# Reading an interface: a minibinder for a Stenotrophomonas secreted protein

The target, a secreted protein from Stenotrophomonas or one domain of it: MKMSALPIGLTCALLMAPPVQAFPYVDLIDYPHQEANWDRFFALEGRLQHGFDAICGDTFCEGEYSDIRALRLRCSVDAVRGTVHECLWAFAASDLAVTPADGTVVARQPTWLCRLPLVAGTPVEAFHAALAARNPLHDPLPGTSQSAYDGLTECIY

The starting binder, 70 residues long: MKDDGNFENYTPEDMLTPKEKKKIAVHMYRVARKAYDDFVENGTGSEDTLDVLEELMDNLEPLIEWLAKQ

The site consists mostly of β-strands. The binder's opening loop lies across target R74, S76, E86 and L88, its first helix passes over target L71, S94 and L96, and its second helix meets target V105.

Every structure and outcome here is computed, so treat it as plausible but unmeasured. Each round swaps binder residues in the working design, meaning the best variant so far.

## Round 1

D48, in the second helix, has no lasting contact with the target. Is D48->K predicted to improve on the starting design?

Result: Yes, an improvement, and K48 enters the working design. The lysine only brushes target D102 and G103, but a positive charge probably suits the neighborhood of that aspartate better than a negative one.

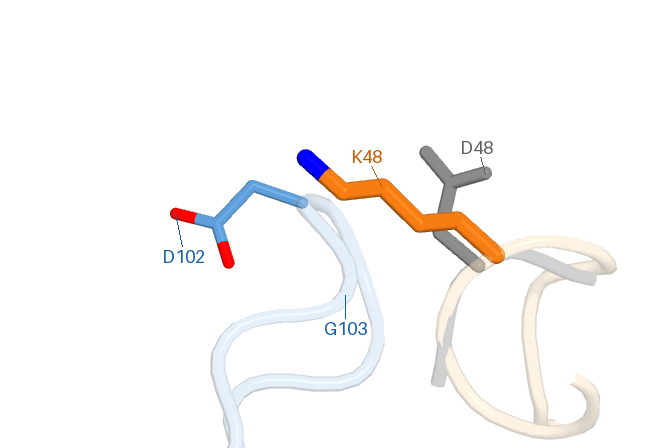
D48->K beside target D102 and G103, with the old side chain gray, the new one orange and target residues blue. Throughout, dashed lines are the polar contacts of just the one model drawn; the text goes by what most predictions agree on, which may be fewer bonds.

## Round 2

In the first helix, V31 rests on target L96, and F39 on target V98 and P100. Would you expect V31->E/F39->M to bind less well than the working design?

Result: Yes, it is expected to bind more weakly, and we drop the pair. The variant cannot be placed reliably. A charge against leucine or the loss of the aromatic ring could be responsible.

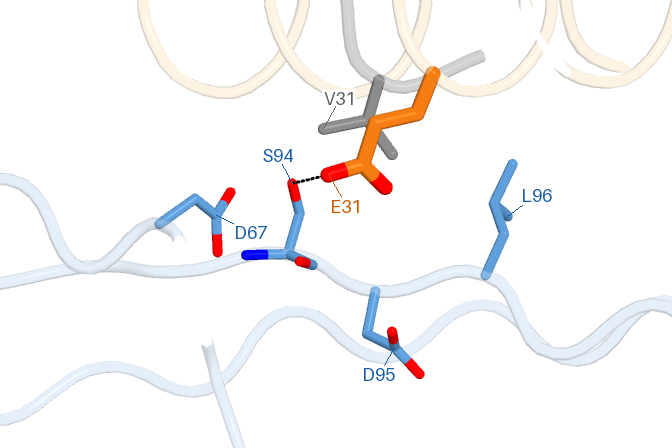
V31->E with target D67, S94, D95 and L96.

## Round 3

In the loop, M1 touches target D27 and S76, while T17 grazes target R72. F7 nestles among target R74, C75, S76, E86 and L88. Is M1->Q/F7->D/T17->I a predicted improvement or a regression?

Result: A large regression, with no dependable pose. Putting a carboxylate where the phenyl ring was enclosed looks costly, although the swaps cannot be judged separately.

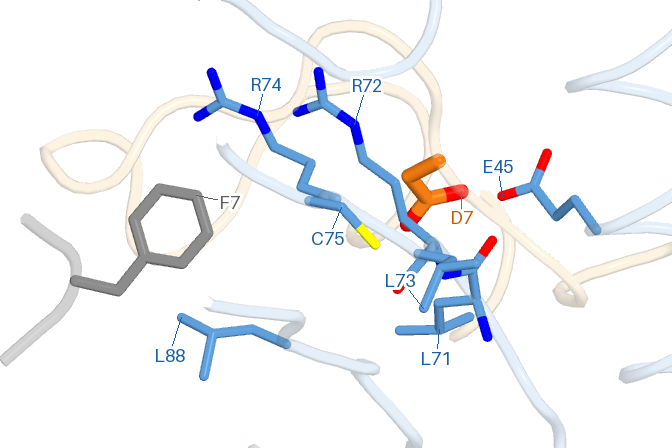
F7->D laid onto the earlier pose, near target R74, C75 and L88.

## Round 4

Loop residue M15 lies against target R72, R74, L88, A90 and L113, and its backbone hydrogen-bonds to that R72. Does M15->I raise, lower or preserve modelled binding?

Result: It raises it, and we keep I15. Isoleucine retains the backbone bond and the contacts with target R74, L88 and L113. Binder T17 settles against target R72, while binder H27 loses a hydrogen bond to target R69. Branching close to the backbone may steady the loop.

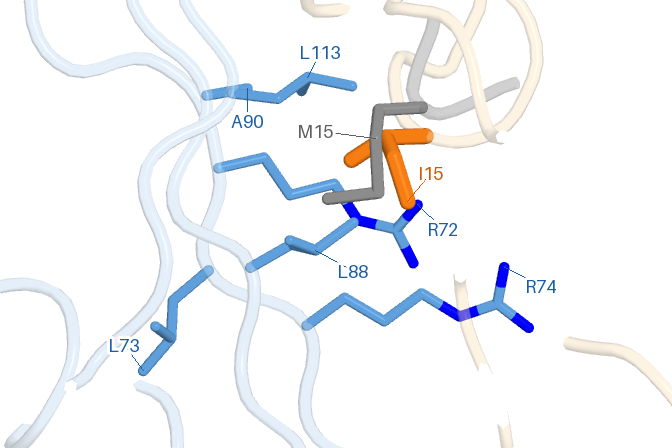
M15->I among target R72, R74, L88, A90 and L113.

## Round 5

E20, early in the first helix, leans on target L71 and R72. Is it true that E20->V leaves predicted binding unaffected?

Result: No, predicted binding drops, so E20 stays. Valine touches only target L71, and the binder shifts. Its Y10 gains contacts with target R72 and R74, but its M1 leaves target Y25, V26 and D27. Glutamate's reach and charge probably suit the nearby arginine better.

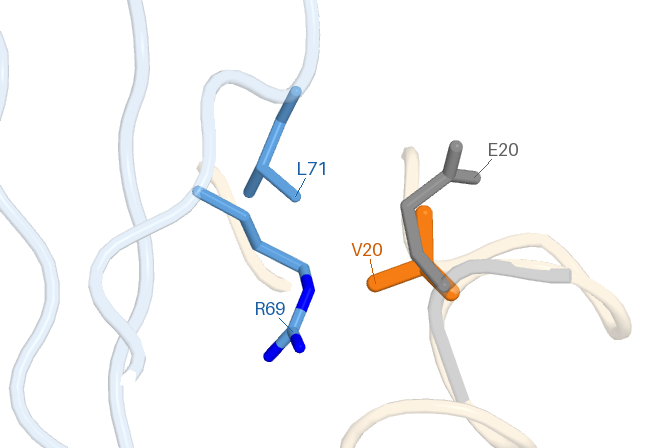
E20->V near target R69 and L71, with the old binder laid onto the new pose.

## Round 6

H27, in the first helix, hydrogen-bonds to target D67 and S94 and touches target R69. Which word fits the computed binding of H27->M, stronger or weaker?

Result: Computed binding is stronger, and M27 is carried forward. Methionine gives up those hydrogen bonds and lies against target R69 and A93. Polar groups must shed water to bond with each other, so a flexible nonpolar chain may gain more here simply by fitting well.

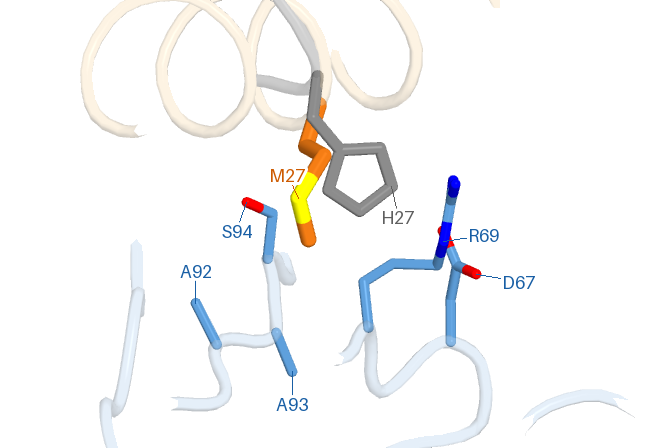
H27->M with target D67, R69, A93 and S94.

## Round 7

T49, in the second helix, sits against target P100 and G103 and hydrogen-bonds to their backbone. Is T49->D predicted to improve on the working design?

Result: No, it is a large step backward. Aspartate loses those bonds and only skims target V98 and G103, while binder K48 also parts from target G103. Threonine's hydroxyl can donate a hydrogen bond to a backbone carbonyl and a carboxylate cannot, which may explain the cost.

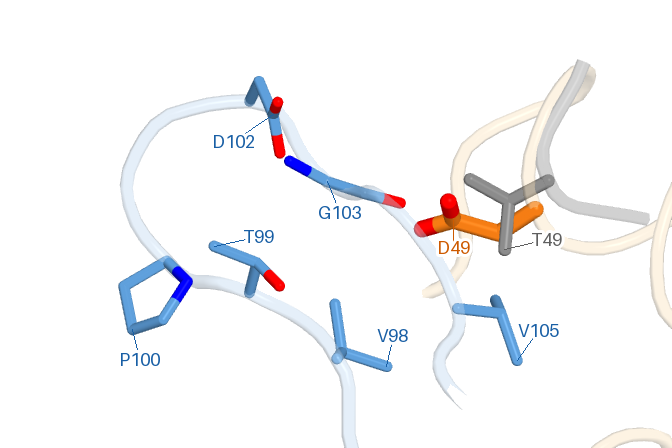
T49->D with target V98, P100, D102 and G103.

## Round 8

Return to M27, resting on target R69 and A93. Is M27->Q expected to bind less well than the working design?

Result: Yes, it is predicted to bind more weakly, and methionine stays. Glutamine keeps those contacts, adds target S94, and hydrogen-bonds to the side chain and backbone of target D67. As with histidine, the bonds may not repay the cost of taking a polar group out of water.

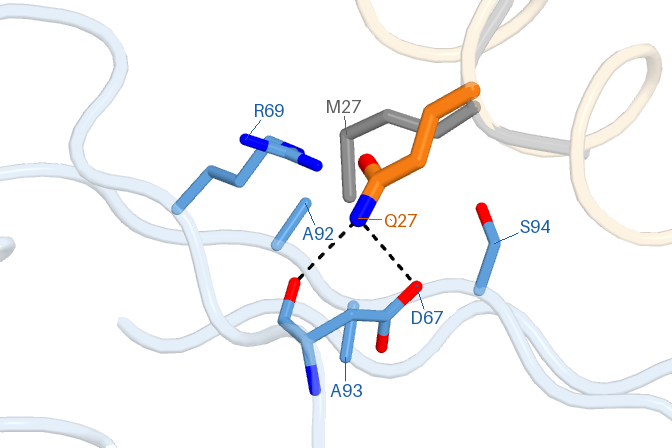
M27->Q with target D67, R69, A93 and S94.

## Round 9

In the loop, E8 grazes target E86 and R115, and L16 rests on target L71. For predicted binding, is E8->D/L16->P an improvement or a regression?

Result: A severe regression, and no trustworthy pose emerges. Proline restricts the backbone and removes its amide hydrogen, so it may distort the approach to the first helix. The shorter acid at position 8 could also contribute.

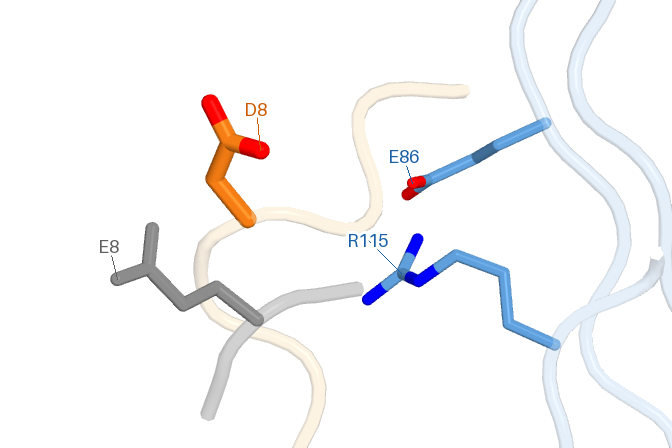
E8->D beside target E86 and R115.

## Round 10

M27 still lies against target R69 and A93. Does M27->L raise, lower or preserve computed binding?

Result: It lowers it, and the working design stands. Leucine touches target R69 but misses target A93. Being nonpolar seems insufficient here, and methionine's longer, unbranched chain probably supplies the fit.

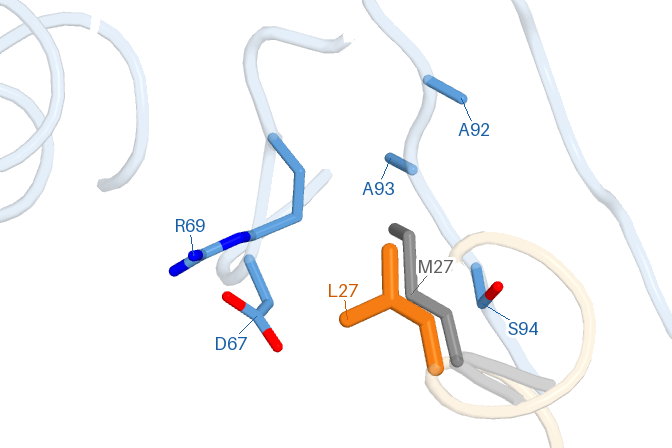
M27->L with target R69, A92, A93 and S94.

## Round 11

Across the helices, M28 touches target S94, L96 and A107, F39 covers target V98 and P100, and L53 meets target V105. Would M28->L/F39->I/L53->Y leave modelled binding unchanged?

Result: No, modelled binding falls sharply. L28 gains a backbone hydrogen bond to target S94 but loses target A107, and I39 makes no lasting contact. Y53 reaches target L96 as well as V105. Lost packing at positions 28 and 39 may outweigh the gains, though no single swap can be blamed.

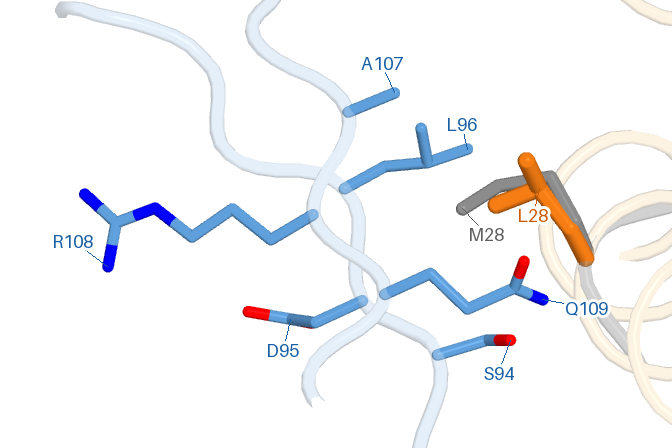
M28->L with target S94, L96, A107 and Q109.

## Round 12

F7 spans target R74, C75, S76, E86, C87 and L88, with a backbone hydrogen bond to that E86. Is F7->V predicted to bind more strongly or more weakly?

Result: Its predicted binding is weaker, so F7 stays. Valine reaches only target R74, E86 and L88, and the backbone bond disappears. Binder M1 and N6 lose contacts too, suggesting that the large ring both fills this patch and positions the loop around it.

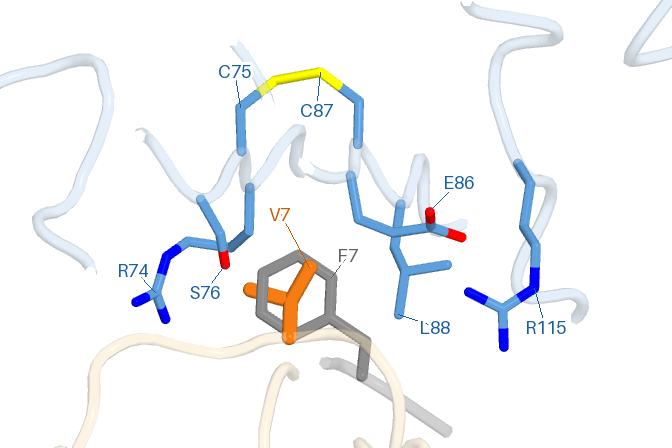
F7->V among target R74, C75, S76, E86, C87 and L88.

## Round 13

N6 hydrogen-bonds to target H85 and touches target E86. I15 bonds through its backbone to target R72 and rests on target R74 and L88, while F39 covers target V98 and P100. Is N6->Q/I15->E/F39->W a predicted improvement?

Result: No, a long step backward. The binder shifts, leaving Q6 on target S76, E15 on target L71 and R72, and W39 without a steady partner. Binder D4 gains a hydrogen bond to target S76 but approaches the like-charged target E86. Lost nonpolar packing at positions 15 and 39 is a plausible cause.

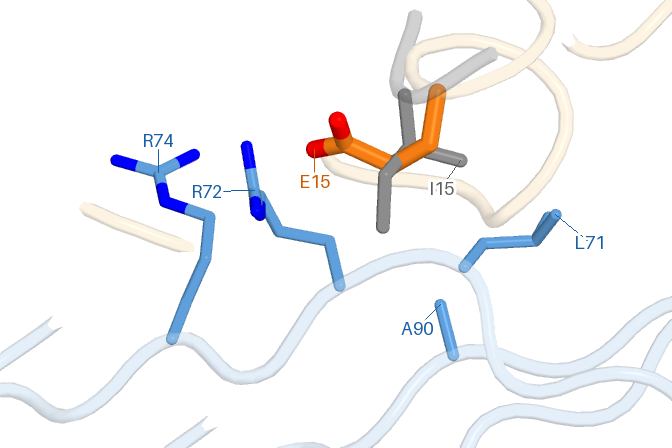
I15->E near target L71, R72, R74 and A90, with the old binder laid onto the new pose.

## Round 14

L56, in the second helix, leans on target L96. Would you expect L56->I to bind less well?

Result: No, comparable binding is expected, and we retain leucine. Isoleucine only brushes target L96 and V105, and binder K48 slips off target G103. The tolerance suggests that close packing at position 56 contributes little.

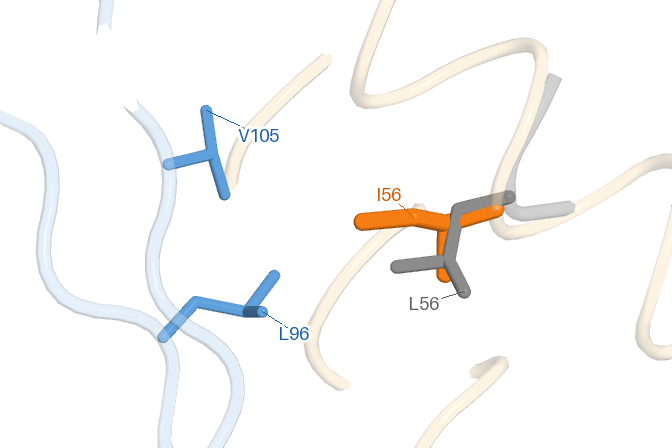
L56->I beside target L96 and V105.

## Round 15

I15 touches target R74 and L88, with its backbone bonded to target R72. Is I15->L an improvement or a regression in computed binding?

Result: A regression, so I15 remains. Leucine has the same partners and the same backbone bond, so the contacts do not explain the difference.

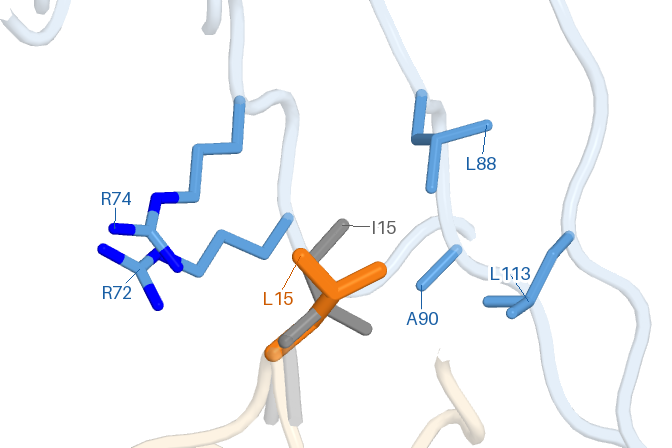
I15->L among target R72, R74, L88, A90 and L113.

## Round 16

The backbone of loop residue G5 hydrogen-bonds to target S76. In the helices, K22 has no regular partner and V52 touches target V105. Does G5->P/K22->A/V52->Q raise, lower or preserve predicted binding?

Result: It roughly preserves it, and the swaps are not adopted. P5 keeps the bond and adds contact with target Y25, A22 stays clear, and Q52 hydrogen-bonds to the backbone of target V105. The binder's loop gains bonds to target R115 but loses one to target E86, and binder K48 and L56 lose packing. Gains and losses may cancel.

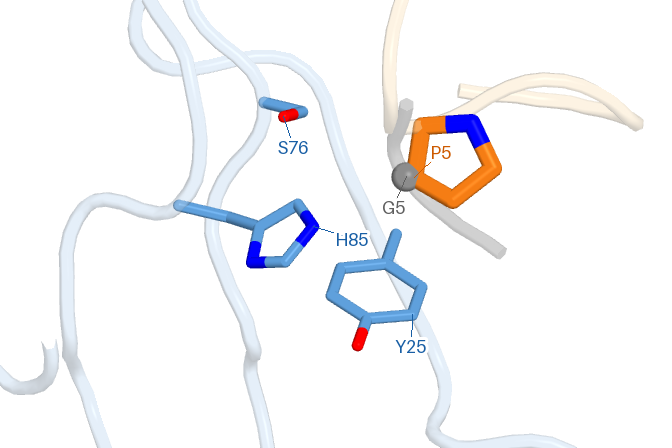
G5->P with target Y25, S76 and H85.

## Round 17

I15 still meets target R72, R74 and L88, and V52 rests on target V105. Is it true that I15->M/V52->E leaves expected binding unaffected?

Result: No, expected binding rises, and we keep both swaps. M15 reaches target A90 and L113, while E52 hydrogen-bonds to the backbone of target V105. The first helix gains contacts with target Y65, I68 and S94, although binder N6, L16 and L56 lose some of theirs. Since methionine trailed isoleucine in round 4, the benefit may come from E52 or from the combination.

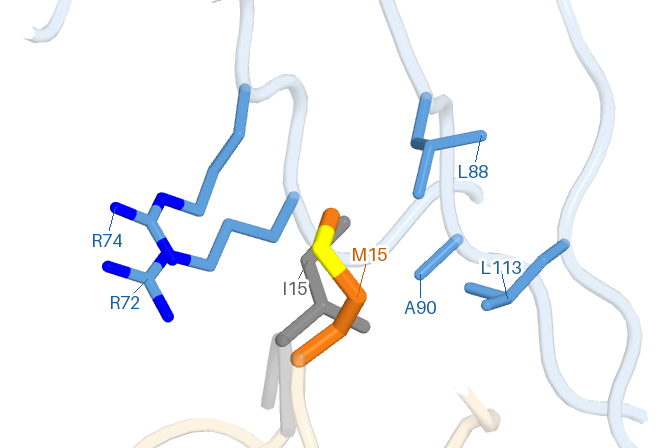
I15->M among target R72, R74, L88, A90 and L113.

## Round 18

F7 occupies its patch of target R74, C75, S76, E86 and L88, and L53 touches target V105. Is the modelled binding of F7->N/L53->F stronger or weaker?

Result: Modelled binding is far weaker, and the variant has no reliable placement. A small polar residue probably cannot replace the ring at position 7, in keeping with the other swaps there. Extra bulk at position 53 may also hurt.

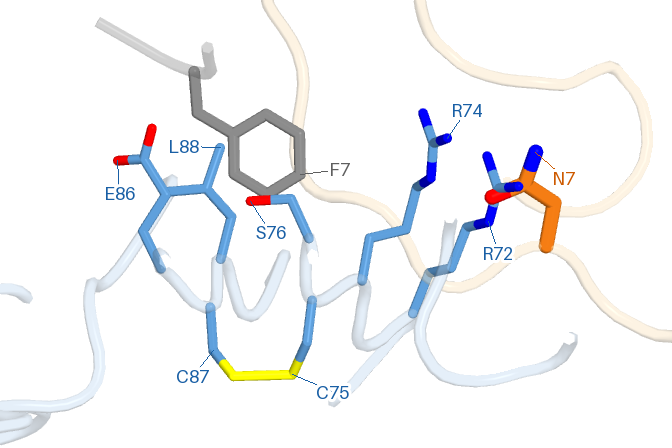
F7->N laid onto the earlier pose, near target R74, C75, S76, E86 and L88.

## Round 19

In the loop, M1 now has no steady contact, G5 bonds through its backbone to target S76, and L16 only grazes target L71. Is M1->Q/G5->I/L16->F predicted to improve on the working design?

Result: Yes, an improvement, and all three are kept. Q1 remains free. I5 pairs backbone to backbone with target Y25 and lies against target Y25, V26, D27 and S76, while F16 covers target L71, A90 and T111. Binder D4 also bonds to the backbone of target Y25, though binder F7 loses its bond to target E86. Fuller packing at both ends of the loop probably helps, but we cannot divide the credit.

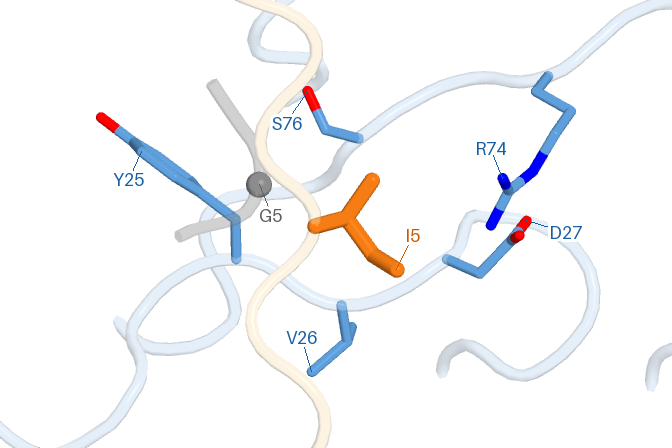
G5->I with target Y25, V26, D27, R74 and S76.

## What this target wants

The best design overall comes from round 19 and is predicted to bind far better than the start. It carries M1->Q/G5->I/L16->F/H27->M/D48->K/V52->E, with position 15 back at methionine.

Its sequence: QKDDINFENYTPEDMFTPKEKKKIAVMMYRVARKAYDDFVENGTGSEKTLDELEELMDNLEPLIEWLAKQ

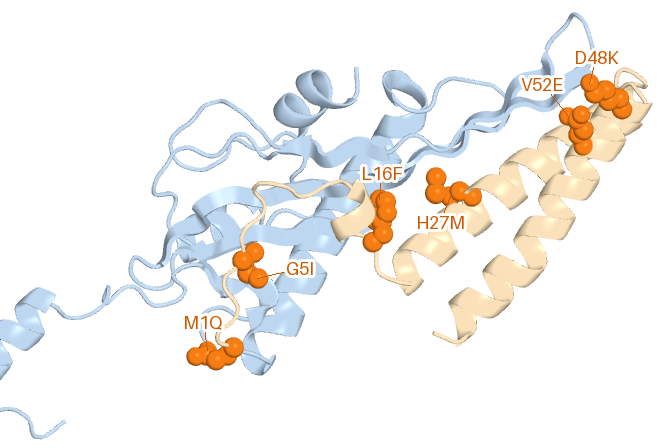
The final complex, with the target pale blue, the binder pale orange and side chains that differ from the start as orange spheres.

In the binder's loop, the predictions favor substantial nonpolar side chains. Position 7 prefers phenylalanine against target R74, C75 and L88, and position 15 takes isoleucine or methionine, with leucine falling behind isoleucine. I5 and F16 extend the packing, though their support comes from a combined swap.

In the first helix, they favor glutamate at 20 beside target R72, and methionine at 27 over histidine, glutamine or leucine. Binder M28, V31 and F39 cover the strand from target S94 to V98 and seem worth preserving, although they were changed only alongside other residues.

In the second helix, they favor well-placed polar groups: lysine at 48 near target D102, threonine at 49 bonding to the target's backbone, and possibly glutamate at 52. Position 56 accepts leucine or isoleucine.

The predictions argue against shrinking position 7 or putting aspartate at 49. Less directly, they discourage acids at 7, 15 and 31, proline at 16 and aromatic rings at 53. Judge each hydrogen bond in its setting: those of binder T49 appear valuable, while at position 27 a close nonpolar fit is predicted to do better.